Researcher: The binder covers a patch of loops and helices on a PUA domain containing protein from Ignicoccus, where hydrophobic side chains lie among polar and charged ones.

The target sequence is: MRIIKKPLSKREKKQLIKEIPRELIEVDLNEKIEEAKVVSDRSGKEYLVIYINDKPTLARIKNKFIPILCGQKLEFRGVVVDEGAVKHITNGADVMRPGIVEVKGEFDKGDLVLVYSVNLPFPIAVGEALYSSEEIKKMEKGKVIKNIHHLGDELFKLCKGLA

The starting minibinder, 91 residues long, is: MSKIEEIEELILEAKDGKEVAEEFKEVIESLDEEERREARELFKRLYEMVENGELTKEQAIALFWASAIFGLQPDPELVVLFAFKVVGGWR

In silico complex, binder last:
């Protein structure tokens, strides 16, 4: 991937802070914040990525910011899936109702959610809820979370060298 | 027994890696600066053991919980490899 970074102005930082859920990521105006255009060498696909203190932290997808998963522990609303679902989700599959063993917190249709596995401290995917948390609890089958970003995808590869 | 030895013993003797997570919290939060350096070296050594297939599934789960509580982010490639091993992997 090719990466072209530029620092955000104070005005741009203030706008960014308004667009992110605070409970997901806390951002300080004094931090080093850069906007990056990331271009895939294989597909030519372009990603808008926010680096905070030299760490790839957020990506803009469909006019919403999502967190970039690098194996960090994140506490946020979403769902917990059984072990059998993990390989499918880390291959890009959407979350199906039968794979969900727990609904964490409250959310509405269209909300950003995290996908967790049983027994792991870090989320395995970022998704968009296709139904509310209450609707999901009542469902027995079907697709319920759209997979937006998962461990092992192109955005995840930006995490290389962070350890 | 030192705090570092206590952390290592909890990981290596884990039978349910997630259930021991609460036990790590108090010990890890009590570490001073030197002990934190020692803990970081312990976690790095144990991560190498995961890469080499030398830890059980529950020991690796305990390690990931301990390091998450400590605030050490594992190598991204190890995160993917571990998610694969935890769930039975690819054929």
């Amino acid at each position: 991937m090719r990466i072209i970074k530029k620092p955000l102005s104070k005005r741009e930082k203030k706008q960014l802070i308004k667009e992110i859920p605070r409970e997901l990521i806390e951002v300080d105006l004094n931090e080093k914040i850069e906007e990056a255009k990331v271009v895939s060498d294989r597909s030519g696909k372009e990603y808008l990525v926010i680096y905070i203190n030299d760490k790839p932290t957020l990506a803009r997808i469909k006019n919403k910011f999502i967190p970039i998963l690098c194996g960090q522990k994140l506490e946020f609303r979403g769902v917990v899936v059984d072990e059998g679902a993990v390989k499918h989700i880390t291959n890009g599959a959407d979350v199906m109702r039968p794979g969900i063993v727990e609904v964490k917190g409250e959310f509405d249709k269209g909300d950003l959610v995290l996908v967790y596995s049983v027994n792991l401290p870090f989320p395995i995917a970022v998704g968009e809820a296709l139904y509310s948390s209450e609707e999901i609890k009542k469902m027995e089958k079907g697709k319920v979370i759209k997979n937006i970003h998962h461990l092992g995808d192109e955005l995840f590869k930006l995490c290389k060298g962070l350890a | 027994m030192s705090k570092i030895e206590e952390i290592e013993e909890l990981i290596l003797e884990a039978k349910d890696g997630k259930e021991v997570a609460e036990e790590f919290k108090e010990v890890i939060e009590s570490l001073d600066e030197e002990e934190r350096r020692e803990a970081r070296e312990l976690f790095k050594r144990l991560y190498e053991m995961v890469e080499n297939g030398e830890l059980t599934k529950e020991q690796a789960i305990a390690l990931f919980w301990a390091s998450a509580i400590f605030g050490l982010q594992p190598d991204p490639e190890l995160v993917v490899l571990f998610a694969f091993k935890v769930v039975g992997g690819w054929r």

How do they meet?

Modeller: Binder helix 4 lies against the target loop from N119 to F122. The binder loop that follows meets target C70 to Q72, and helix 5 reaches target V86, L151 and F156. All structures and effects on binding here are computed, and none has been checked by experiment. Each step alters the binder and is compared with the running best.

Researcher: What does W to N at position 90 do?

Modeller: The predicted effect is neutral, so the starting design stays. Binder W90, in a loop, only grazes target N91, and asparagine finds no lasting contact, so there seems little to lose.

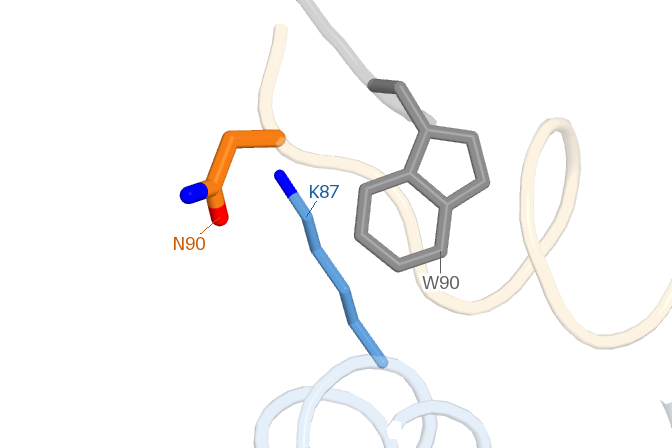
W to N at position 90 near target K87, with the old binder overlaid on the new pose, the old side chain gray, the new orange and target residues blue. Throughout, dashed lines are the polar contacts of just the one model drawn; the discussion ignores those that don't recur across predictions.

Researcher: And E to Q at position 77, in helix 5?

Modeller: The calculation is indifferent, and the swap is dropped. The glutamate only brushes target K160. Uncharged glutamine has no steady partner, while binder P76 picks up contact with that lysine.

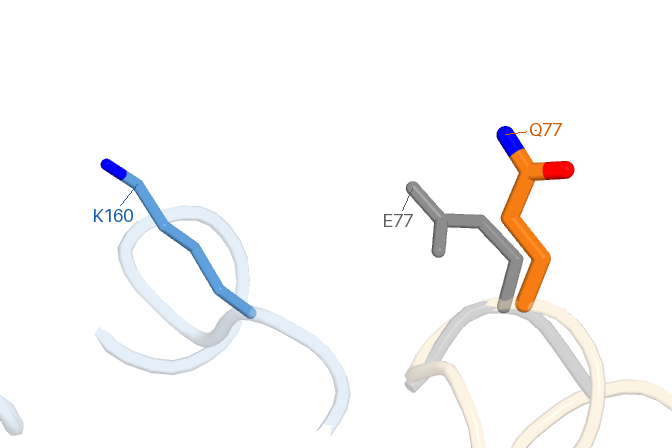
E to Q at position 77, with target K160.

Researcher: What about I to M at position 61, in helix 4?

Modeller: It is disfavored by the calculation. Isoleucine rests against target N119, whereas with methionine the binder cannot be placed reliably. A compact, branched side chain may suit this spot better than a long, flexible one.

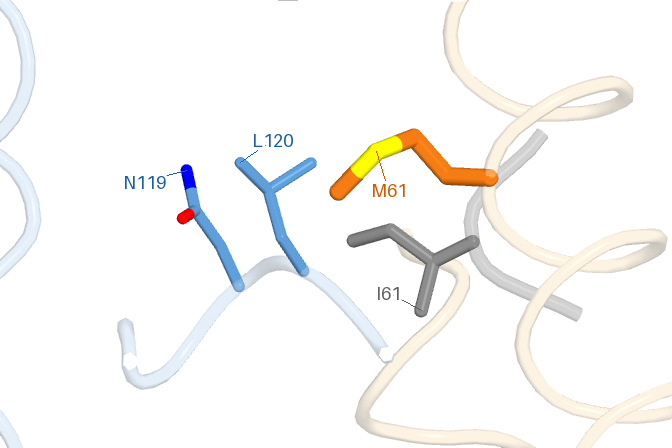
I to M at position 61, with target N119 and L120.

Researcher: Suppose A to G at position 68 comes with Q to F at position 73.

Modeller: The predicted effect is strongly negative. Binder A68, in helix 4, touches target P121, while the binder's loop residue Q73 lies along target C70, G71 and Q72 and hydrogen bonds to the C70 backbone. The variant has no dependable pose, and this step alone cannot divide the blame.

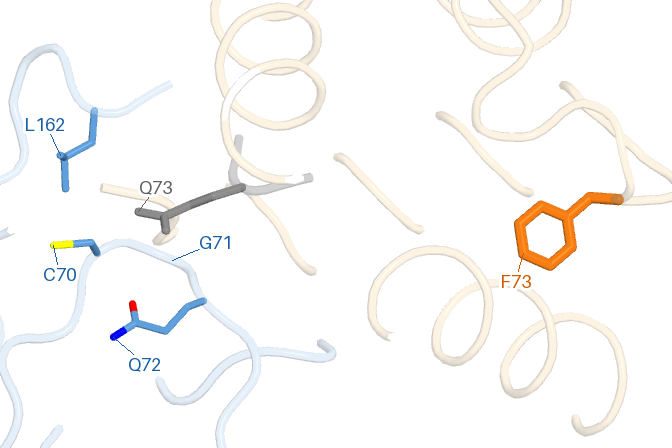
Q to F at position 73 in the double variant, overlaid on the earlier pose, with target C70, G71, Q72 and L162.

Researcher: And Q to F at position 73 alone?

Modeller: It is strongly disfavored, again with an uncertain pose, so this swap is damaging without the glycine. A phenylalanine side chain cannot hydrogen bond to the backbone of target C70, which is a likely cause.

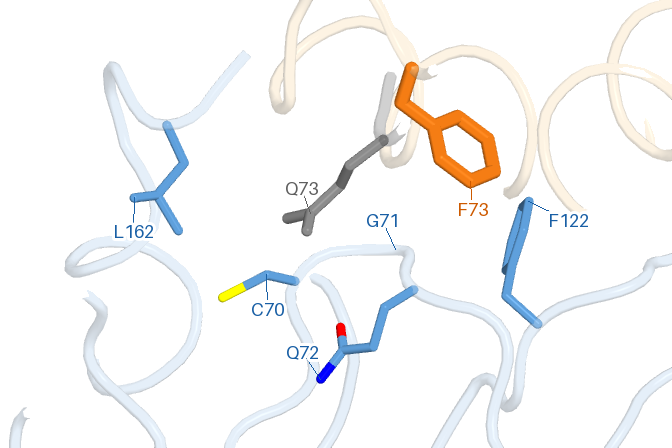
Q to F at position 73, overlaid on the earlier pose, with target C70, G71, Q72, F122 and L162.

Researcher: How does I to M at position 61 fare with V to I at position 87?

Modeller: The calculation heavily disfavors the pair. Binder I61 meets target N119, and binder V87, in helix 5, meets target E83 and V86. The new contacts cannot be trusted. Methionine alone costs less, which suggests that isoleucine adds a penalty, at least in this combination.

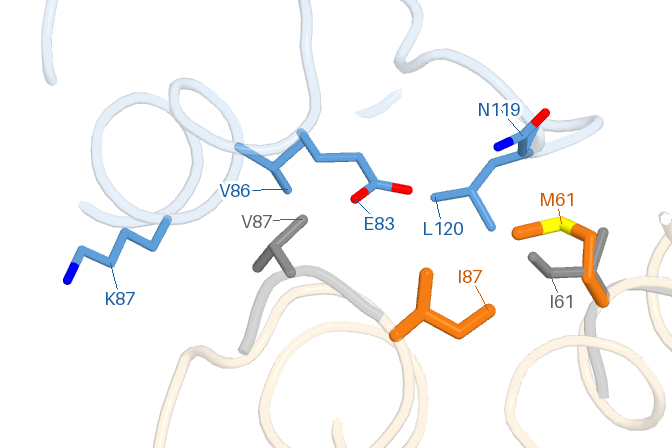
V to I at position 87 and I to M at position 61, overlaid on the earlier pose, with target E83, V86, K87, N119 and L120.

Researcher: What happens with W to M at position 65, in helix 4?

Modeller: There is a large negative predicted effect. Tryptophan spreads over target N119, L120 and P121 and hydrogen bonds to the N119 backbone. Methionine offers neither a broad ring nor a side-chain donor, which may be why no convincing pose emerges.

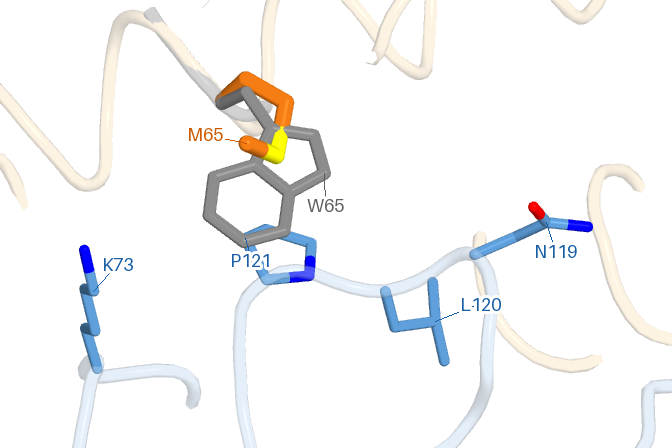
W to M at position 65, with target K73, N119, L120 and P121.

Researcher: And F to I at position 64 together with W to Y at position 65?

Modeller: That step is strongly disfavored. The original helix 4 rings cover the target loop together, binder F64 taking target P121 and F122. The smaller replacements leave the pose unresolved, perhaps because they cover less, though their separate effects are unknown.

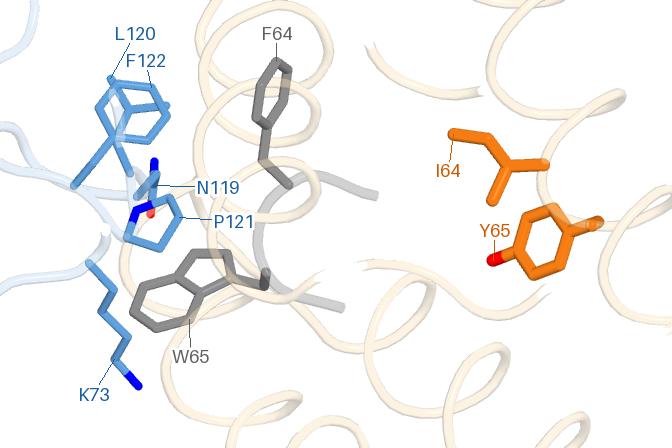
F to I at position 64 and W to Y at position 65, overlaid on the earlier pose, with target K73 and N119 to F122.

Researcher: What about A to V at position 83, in helix 5?

Modeller: It is strongly favored by the calculation and becomes the running best. Alanine scarcely reaches target V86, whereas valine settles against target F122. Its extra methyl groups probably fill hydrophobic space, outweighing the contact that binder V79 loses with target L151.

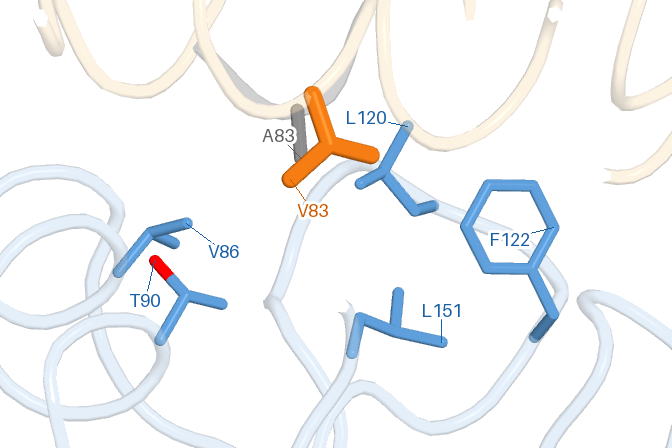
A to V at position 83, with target V86, T90, L120, F122 and L151.

Researcher: On that design, what does W to I at position 65 do?

Modeller: The predicted effect is strongly negative, so tryptophan stays. Isoleucine gives no reliable pose to replace the ring's hold on target N119 to P121. As with methionine, being hydrophobic appears insufficient.

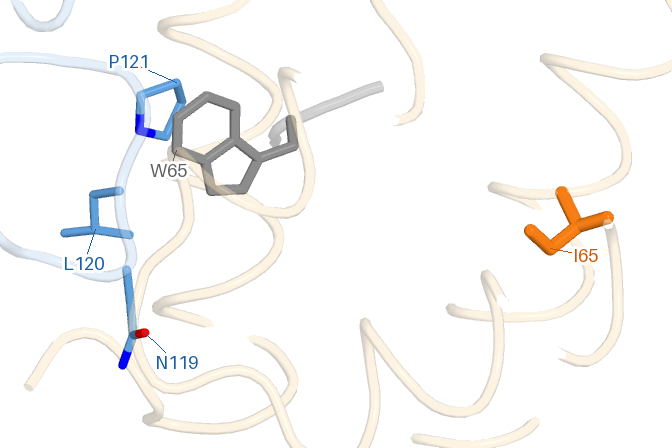
W to I at position 65, overlaid on the earlier pose, with target N119, L120 and P121.

Researcher: And V to E at position 80, in helix 5?

Modeller: The calculation favors it, and it is carried forward. Valine touches target F156. Glutamate keeps that contact and also lies against target K160, forming a salt bridge. The charge pairing plausibly explains the gain, although binder F64 loses touch with target F122.

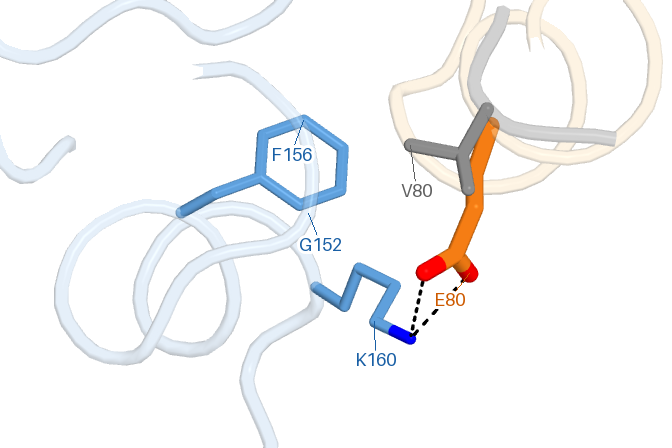
V to E at position 80, with target G152, F156 and K160.

Researcher: How about P to W at position 74, in the loop before helix 5?

Modeller: This swap is heavily disfavored. Proline only skims target C70 and G71, while tryptophan presses against target G71, Q72, P121 and F122, and binder V87 gains target L120. However, binder Q73 comes away from target G71 and Q72, and binder E80 stops nestling against target K160. The bulk may displace useful neighbors, or the loop may need proline's rigidity.

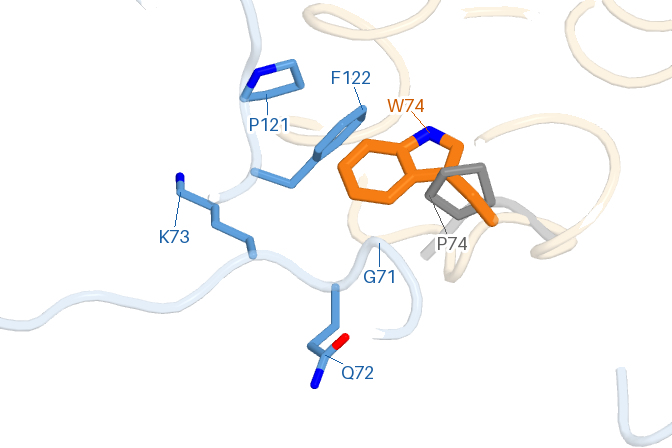
P to W at position 74, with target G71, Q72, K73, P121 and F122.

Researcher: What comes of I to S at position 61?

Modeller: Its predicted effect is negative. Isoleucine by now only grazes target N119, and serine hydrogen bonds to that residue's backbone. Binder K57 and F64 also gain contact with target E83 and F122, respectively. Yet binder K18, in helix 2, loses a hydrogen bond to the backbone of target V118, which may be part of the cost.

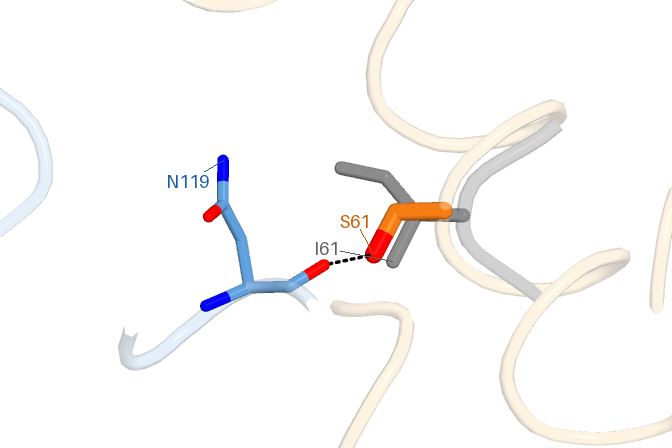
I to S at position 61, with target N119.

Researcher: And L to H at position 81 with V to L at position 87, both in helix 5?

Modeller: The predicted effect is positive, and both join the running best. Position 81 has no persistent target contact before or after. At position 87, valine's contact with target E83 and V86 gives way to leucine's light touch on those and target L120. Elsewhere, binder I61 regains target N119, binder F64 regains target F122, and binder Q73 recovers its hydrogen bond to target C70. The benefit may be an indirect reseating, and neither swap can be credited alone.

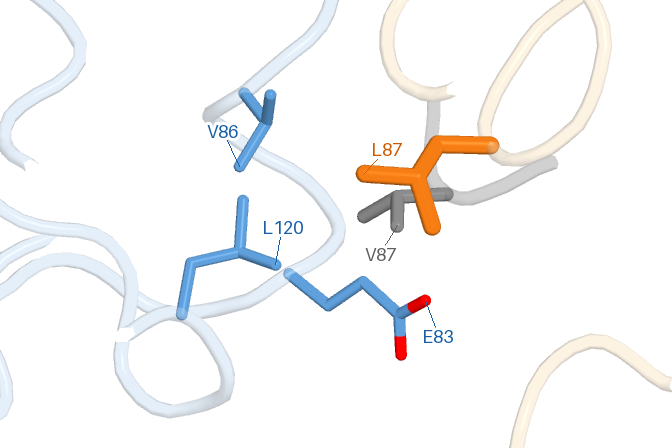
V to L at position 87, with target E83, V86 and L120.

Researcher: What does W to D at position 90 do?

Modeller: It is neither favored nor disfavored, and the running best stands. Tryptophan now leans on target K87, while aspartate holds no steady contact, so that interaction seems to matter little.

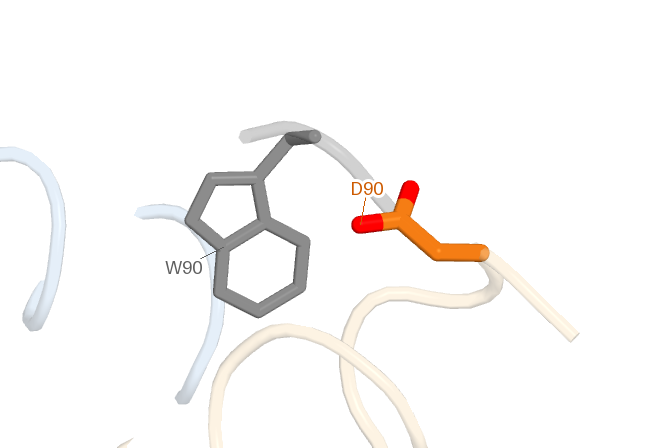
W to D at position 90, with the old binder overlaid on the new pose and no target residue near enough to draw.

Researcher: And I to A at position 61?

Modeller: The calculation disfavors it. Isoleucine sits against target N119, which alanine hardly reaches, and binder K18 loses its hydrogen bond to target V118, as it does with serine. Given the methionine result too, both size and shape appear to matter here.

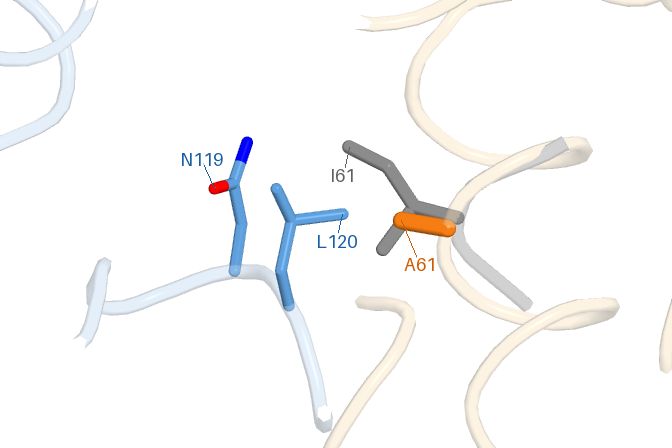
I to A at position 61, with target N119 and L120.

Researcher: Which design comes out best overall?

Modeller: The one carrying V to E at position 80, L to H at position 81, A to V at position 83 and V to L at position 87. It is strongly favored over the start, and its interface is predicted with confidence.

Its sequence is: MSKIEEIEELILEAKDGKEVAEEFKEVIESLDEEERREARELFKRLYEMVENGELTKEQAIALFWASAIFGLQPDPELVEHFVFKVLGGWR

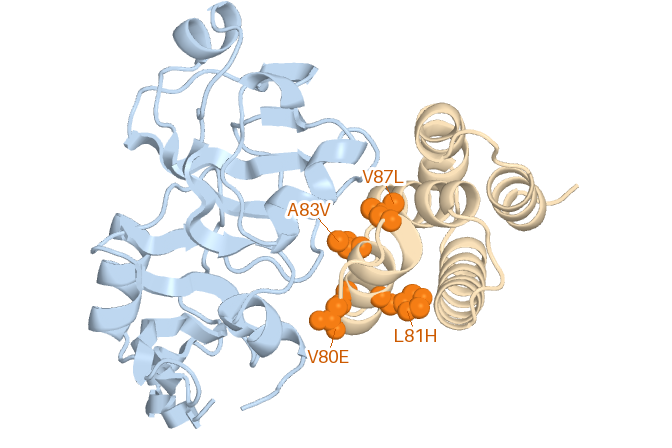
The whole final complex, with the target pale blue, the binder pale orange and side chains that differ from the start as orange spheres.

Researcher: So what does this target want from a binder?

Modeller: The predictions favor aromatic cover on the target loop from N119 to F122, supplied by binder F64 and W65, with branched I61 alongside. They also favor side chains able to hydrogen bond to the target backbone, as binder W65 and Q73 do.

On helix 5, they favor an acidic residue at position 80, facing target K160, and a small branched hydrophobic one at position 83. That valine first meets target F122 but rests on target T90 in the final model, so its exact partner is less certain. Binder H81 and L87 are supported only as a pair, and positions 77 and 90 tolerate the swaps tried.

In the binder, the predictions argue against trading W65 for a nonaromatic side chain, shrinking or lengthening I61, and putting bulky aromatic rings at loop positions 73 or 74.